Q: The target is a bacterial EVE domain-containing protein, with the sequence MQYWWVNQNQTYKREVPGGFLWSPKTRADGAKNPFYEYMREVAPGDIIFSFCNTHIKAVGIALAAAETASKPGFGKTGINWAEEGWLVNVEFKELTNQIHPKTHIELIRPHLPAKYSPLQNSGNGLHSVYLAKVPLQWPRFSCS

The starting design is a 78-residue minibinder: QELSITAVSANVEGRPLIVGLALFDGKVYAFAFDANKNEFEIFYLDSSSSSEKVSEEEIKELMKELEKELRKKYGLKQ

Folding the sequences together gives this model.
């Protein structure tokens, strides 16, 4: 079971109610993007934290592996994005109590990955990061 | 102790999974619960004090309260 951050600043209103993640397979110039390649690593049962507008606004469960899909209707958003992309179906739940990661950055910063982090050291999001892994260094427990 | 939960559930490959956020004793946690395995994963997300760690006892209490509420709310079998 893997945990993911998704940066949905531009697409939240479509992707969360629609129940999916979508990214292009490449940048508009055809270059590979490691954050788009992460879509291929999402597995059924993986956990999604949806980040939008400085807050975690939703949590989700991936329902299936990524599949090839054309760009969804985002209106004017993403006009320049490549048409062929990755789609992951997700069951989302919007949070009533949203989390502001920057407020808690001192607890989070030690656990941020050195590369491809969803957050800067300041706690601000990176606009170029669509999907990132959440490190497993955070405390976890099993109950049985 | 006060517990507030916002969660989503889905059957993934025949396994009921519940994922969400919990507010417990003024602290915020993310959690995942596998009801078939009776297993939690819990991540501590929030502290009003940067010097205070969450104790194992606090996590055990949270897991106990979470299991009780999740089984009740989602009609889960033992």
């Amino acid at each position: 079971m893997q945990y993911w951050w998704v940066n949905q600043n531009q697409t939240y209103k479509r992707e969360v109610p629609g129940g999916f993640l979508w990214s292009p397979k490449t940048r508009a110039d055809g270059a590979k993007n490691p954050f788009y390649e992460y879509m291929r690593e999402v597995a059924p049962g993986d956990i999604i934290f949806s980040f939008c507008n400085t807050h975690i606004k939703a949590v989700g469960i991936a329902l299936a592996a990524a599949e090839t899909a054309s760009k969804p209707g985002f209106g004017k958003t993403g006009i320049n994005w490549a048409e062929e992309g990755w789609l992951v179906n997700v069951e989302f739940k919007e949070l009533t109590n949203q989390i502001h990661p920057k407020t808690h950055i001192e607890l989070i910063r030690p656990h941020l990955p050195a590369k491809y982090s969803p957050l800067q050291n300041s706690g601000n999001g990176l606009h170029s990061v669509y999907l990132a892994k959440v490190p497993l260094q955070w405390p976890r427990f099993s109950c049985s | 102790q006060e517990l507030s939960i916002t969660a989503v559930s889905a059957n993934v490959e025949g396994r009921p999974l519940i994922v969400g956020l919990a507010l417990f004793d003024g602290k915020v946690y993310a959690f995942a619960f596998d009801a078939n395995k009776n297993e939690f994963e819990i991540f501590y997300l929030d502290s009003s004090s940067s010097s205070e760690k969450v104790s194992e006892e606090e996590i055990k209490e949270l897991m106990k309260e979470l299991e009780k509420e999740l089984r009740k709310k989602y009609g889960l079998k033992q």

How does it sit?

A: All structures and outcomes here are computed, with each mutation's effect inferred from prediction rather than measured. The binder lays a four-stranded sheet across a largely hydrophobic surface. Its V8, V19, L21 and A30 cover a patch formed by the target's I47, F49, V59, I61, L95 and I99. On its fourth strand, E41 forms a salt bridge with target R140 and F43 meets target Y3 and W138, while its helix rests against target F141 to C143.

Q: The first step is D46N, in a binder loop. Is it predicted to improve recognition of the target?

A: No, predicted recognition is about the same. D46 touches and hydrogen-bonds to target H104. Asparagine keeps the shape without the charge, but the variant cannot be placed reliably, so the fate of that bond is unknown. The start remains the working design.

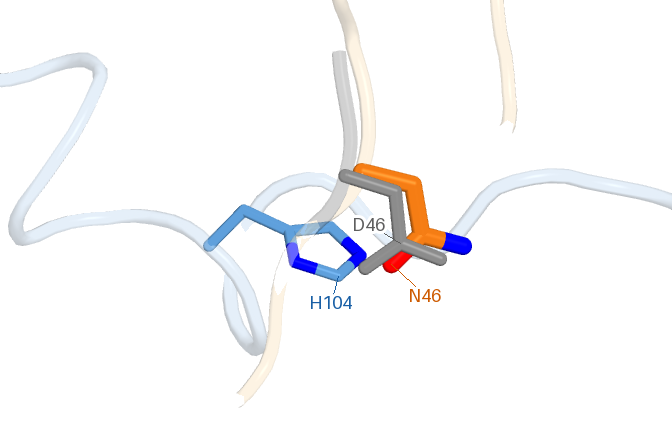
D46N beside target H104, with the old side chain gray, the new one orange and target residues blue. Throughout, dashed lines are the polar contacts of just the one model drawn; some don't hold up in repeat predictions, and the text doesn't count them.

Q: Is the M63F variant, changed in the helix, a tighter or looser binder in the model?

A: Tighter, as modelled. The methionine lies against target F141, S142 and C143, whereas the phenylalanine meets P139, R140 and F141. A flat ring plausibly suits the proline and aromatic surfaces there. Binder E67 also reaches target C143, although binder A10 and I59 lose contacts. M63F enters the working design.

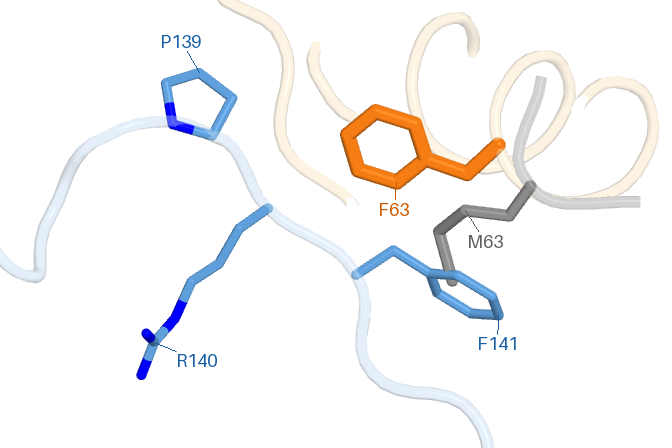
M63F with target P139, R140 and F141, the old binder laid onto the new pose.

Q: In which direction does V12F, on the first strand, push predicted binding?

A: Downward. Valine fits against target P44, G45 and L63, but phenylalanine touches only M1, and the binder sits differently. The ring may be too bulky for that spot, so V12 stays.

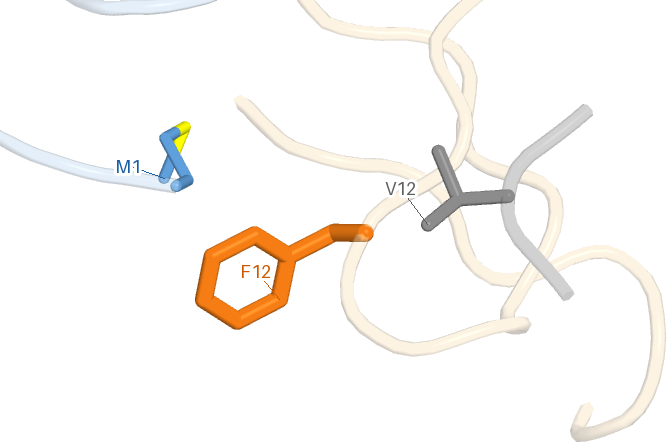
V12F with target M1, the old binder laid onto the new pose.

Q: Is I42F, on the fourth strand, expected to weaken or strengthen the grip?

A: It weakens the predicted grip. I42 makes a backbone-to-backbone hydrogen bond with target F141. Phenylalanine rests against F141 without that bond, in an altered pose. The branched isoleucine may be better at holding the strand in shape for pairing, and it is retained.

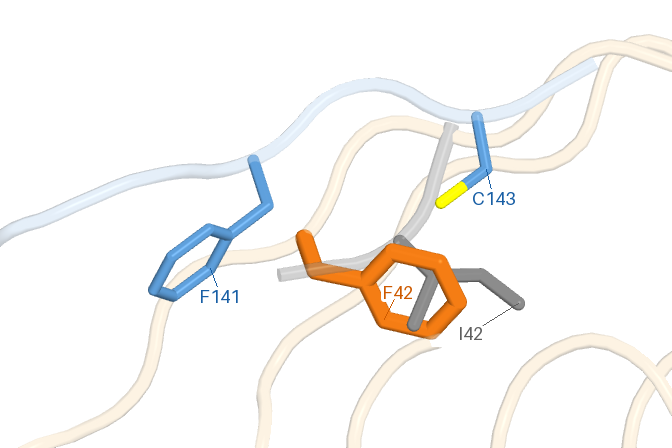
I42F with target F141 and C143, the old binder laid onto the new pose.

Q: Does I42Q give better predicted affinity than the working design has?

A: No, far poorer predicted affinity. The pairing with target F141 gives way to a complex with no dependable arrangement. Glutamine is polar and lacks isoleucine's branching near the backbone, so it may support the strand badly. It is set aside.

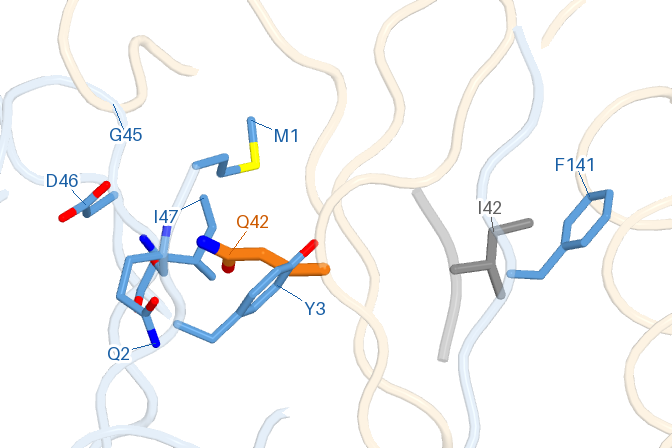
I42Q laid onto the earlier design's pose, with target residues including Y3, I47 and F141.

Q: Does E67Q, in the helix, reduce modelled binding?

A: Yes, it reduces it in the model. The glutamate touches target C143, while glutamine finds no lasting partner and the pose changes. E67 has no salt bridge to the target to lose, so the contacts do not explain why the charge should matter. E67 stays.

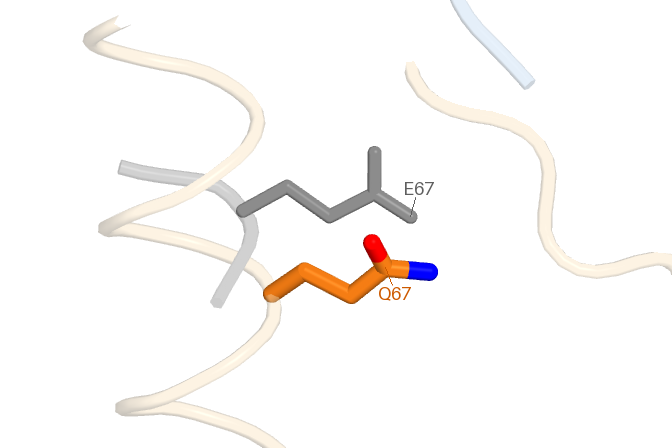
E67Q, the old binder laid onto the new pose, with no target residue close enough to draw.

Q: Do V19I, F40K and F63V together improve predicted recognition?

A: No, predicted recognition worsens greatly, and the binder's position becomes uncertain. Beforehand, V19 sits against target I47 and I61, F40 pairs its backbone with target C143, and F63 covers target P139 to F141. The step adds bulk at the first site, adds charge at the second and removes the ring at the third. Any of these could be responsible, and none is kept.

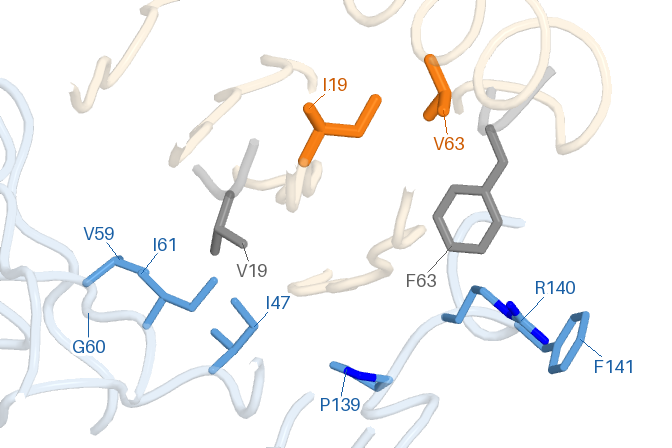
V19I and F63V with target residues including I47, I61, P139 and F141.

Q: Relative to the working design, is V19A predicted to bind more tightly or more loosely?

A: More tightly, by prediction. Alanine still touches target I47 and I61 from the second strand. Binder A10 now reaches I61 too, and binder S49 gains a backbone hydrogen bond to target H104. The smaller side chain may let the sheet settle closer over the two isoleucines. V19A is carried forward.

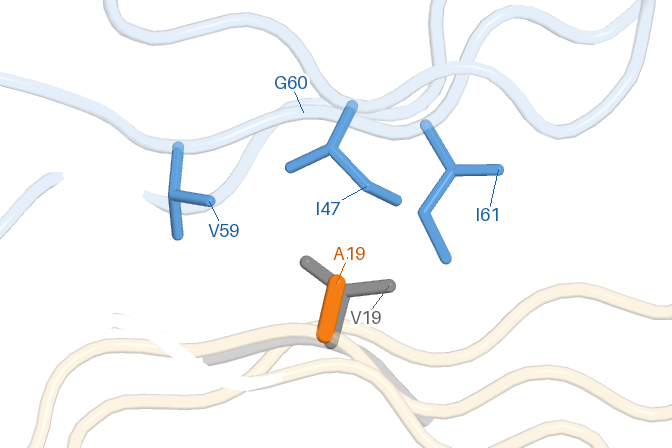
V19A with target I47, V59, G60 and I61.

Q: Which way does E39D, on the fourth strand, move computed binding?

A: Downward. Glutamate lies against target S144, and the shorter aspartate only grazes C143 and S144. Binder L21 loses target F49, and the new bond to target H104 disappears. Binder F63 slides from target P139 toward S142 and C143, while binder I59 regains target F141. The lost reach may unsettle the wider fit, so E39 stays.

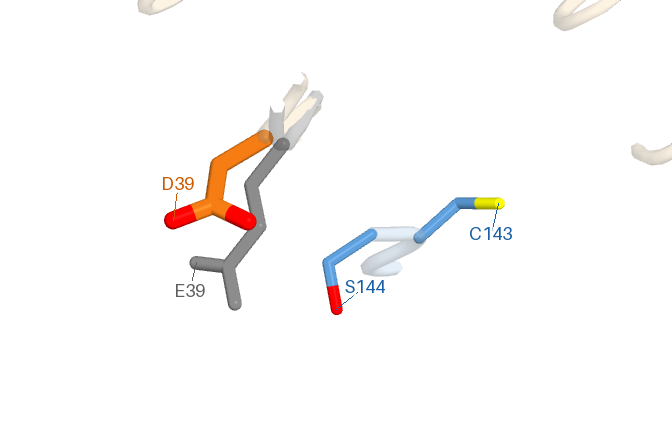
E39D with target C143 and S144.

Q: Do L21F, F40M and L45F weaken or strengthen the modelled grip?

A: Together they strengthen it in the model. On the second strand, F21 keeps leucine's contacts with target F49, L95 and I99 and adds I56 and V59, suggesting that it fills this hydrophobic patch more fully. Binder M40 preserves the backbone bond to target C143, and the loop residue F45 still meets target W138. Binder F63 shifts toward the target's end, and hydrogen bonds to target P44 and H104 are lost. No single mutation can take the credit, and all three join the working design.

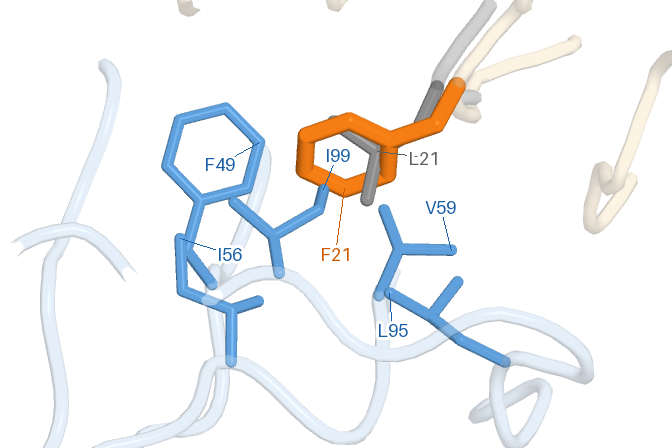
L21F with target F49, I56, V59, L95 and I99.

Q: Do A7S, Y44Q and D46S give better expected affinity?

A: Yes, better predicted affinity. Binder S7, like the alanine, only brushes target K93. On the fourth strand, Q44 retains tyrosine's contact with target L107 and its backbone hydrogen bonds to W138 and P139, so these need no ring. Binder S46 rests against target H104 without the aspartate's hydrogen bond, and binder E41 picks up target Y3. These modest changes do not clearly explain the gain. All three are kept.

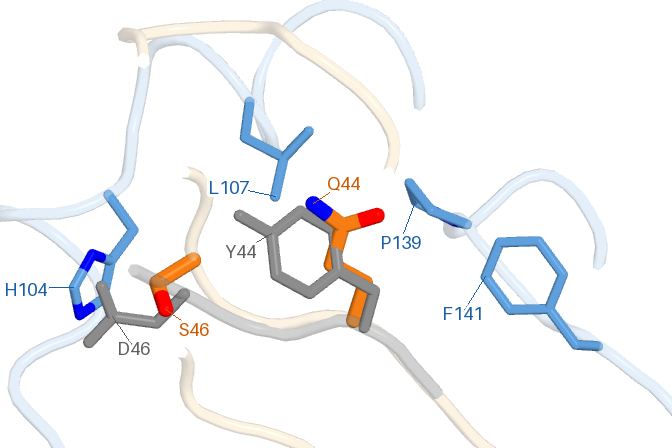
Y44Q and D46S with target H104, L107, P139 and F141.

Q: Do A19M, E41Q and F63L reduce predicted binding?

A: Yes, they reduce it sharply in the model, leaving no trustworthy pose. Methionine may crowd target I47 and I61, where alanine fits. E41 touches target Y3, hydrogen-bonds to S142 and forms a salt bridge with R140, which neutral glutamine cannot do. Leucine replaces the ring lying against target C143 and S144. These effects cannot be separated, and the working design is unchanged.

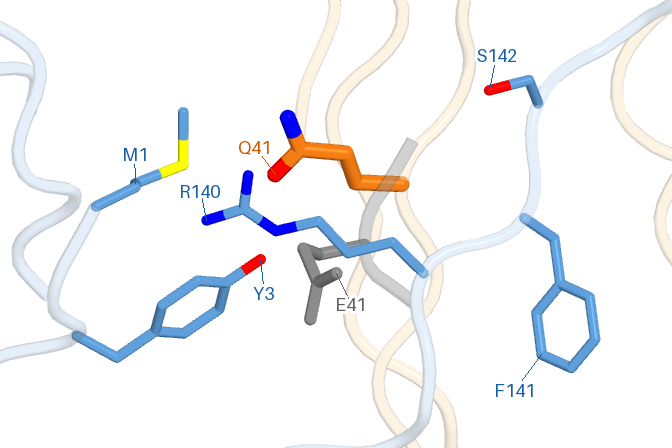
E41Q with target residues including Y3, R140 and S142.

Q: Does S46A improve recognition in the model?

A: No, modelled recognition worsens. Both side chains touch target H104. Binder A32, F45 and S47 gain contacts, while binder E41 loses target Y3. Serine's hydroxyl may suit this loop beside a histidine, but the contacts offer no clear reason. S46 stays.

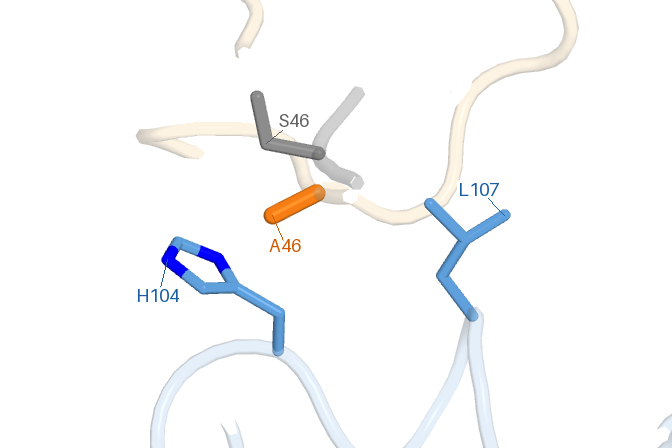
S46A with target H104 and L107.

Q: Is the variant with V12R, F45Y and E52F a tighter or looser binder, as computed?

A: Much looser, as computed. Arginine hardly meets target P44 and G45, where valine sits snugly. Binder Y45 keeps target I56 and W138 but loses F49, perhaps because a hydroxyl is unwelcome among these nonpolar groups. The loop residue F52 reaches target L107, whereas the glutamate has no regular partner. The loss belongs to the combination, which is dropped.

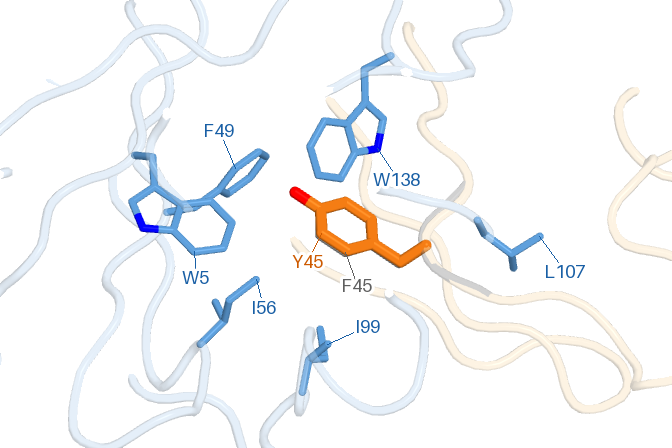
F45Y with target residues including F49, I56 and W138.

Q: In which direction does K53I, in the loop before the helix, push expected binding?

A: Upward, by prediction. Lysine has no persistent contact with the target, but isoleucine settles against target P139, and binder L17 gains target M1. A compact hydrophobic side chain probably covers the proline ring better than a flexible, charged one. K53I joins the working design.

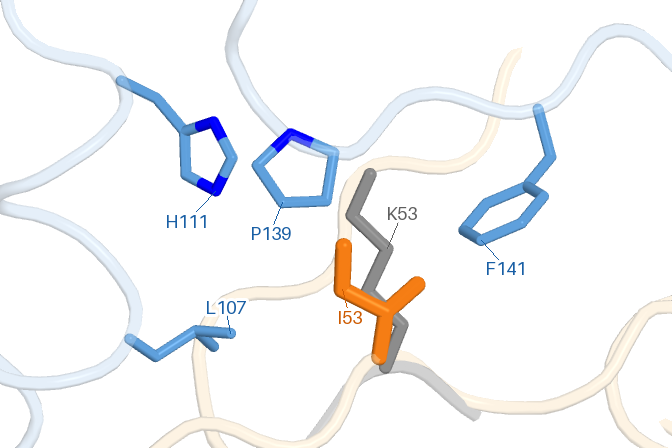
K53I with target L107, H111, P139 and F141.

Q: On this working design, does I42Q weaken or strengthen the predicted grip?

A: It greatly weakens the predicted grip, as it does earlier. Isoleucine pairs its backbone with target F141, and with glutamine the docking is again unresolved. The intervening mutations do not seem to relieve the strand's need for isoleucine, which stays.

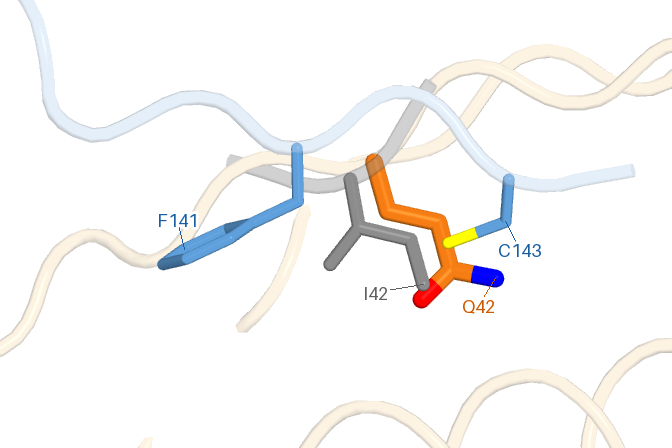
I42Q laid onto the earlier design's pose, with target F141 and C143.

Q: Do S7A, E41K and I42P give better modelled affinity?

A: No, far poorer modelled affinity. Binder position 7 skims target K93 either way. Binder K41 reverses the charge, losing the links to target R140 and S142 and turning to M1 and Y3. Binder P42 has no backbone NH to donate, loses the bond to target F141 and only grazes Q137. The neighbouring backbone bond from binder M40 to target C143 also goes. Disrupted strand pairing is a likely cause, though the mutations are not separated here. None is kept.

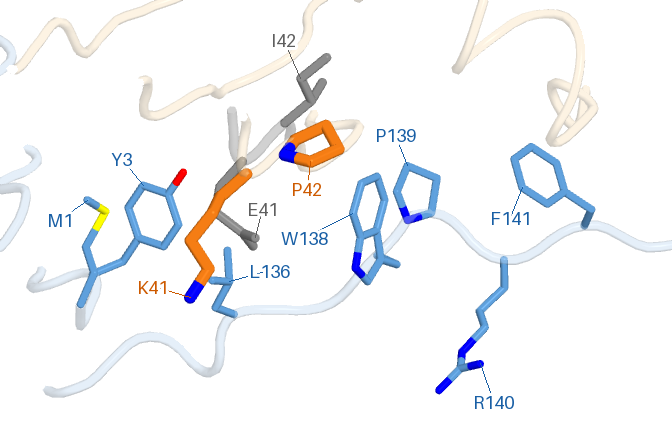
E41K and I42P with target residues including M1, Y3, R140 and F141.

Q: Which design is best overall?

A: The one that combines A7S, V19A, L21F, F40M, Y44Q, L45F, D46S, K53I and M63F: QELSITSVSANVEGRPLIAGFALFDGKVYAFAFDANKNEMEIFQFSSSSSSEIVSEEEIKELFKELEKELRKKYGLKQ

It is predicted to bind far better than the start, with a confidently modelled interface.

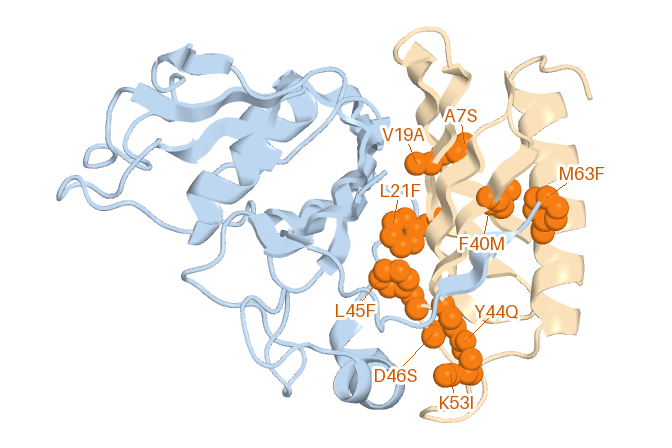
The final complex, with the target pale blue, the binder pale orange and side chains that differ from the start as orange spheres.

Q: What does this target want from a binder?

A: The predictions favor a strand that pairs with the target's tail, with binder positions 40, 42 and 44 making backbone hydrogen bonds along target W138 to C143. They favor isoleucine at binder position 42, glutamate at 41 to meet target R140, and glutamate over aspartate at 39.

Across the hydrophobic face, they favor side chains sized to each site: valine at binder position 12 against target P44 and G45, and alanine at 19 over target I47 and I61. Phenylalanines at binder positions 21 and 45 cover the patch around target F49 and I56, though their support comes from a combined step. Around the edge, the predictions favor serine over alanine at binder position 46, isoleucine at 53 against target P139, phenylalanine at 63 beside the tail, and glutamate at 67.

They argue against a ring at binder position 12 and against phenylalanine or glutamine at 42. More tentatively, since the evidence comes from grouped mutations, they also discourage extra bulk at 19, loss of the negative charge at 41 and proline in the pairing strand.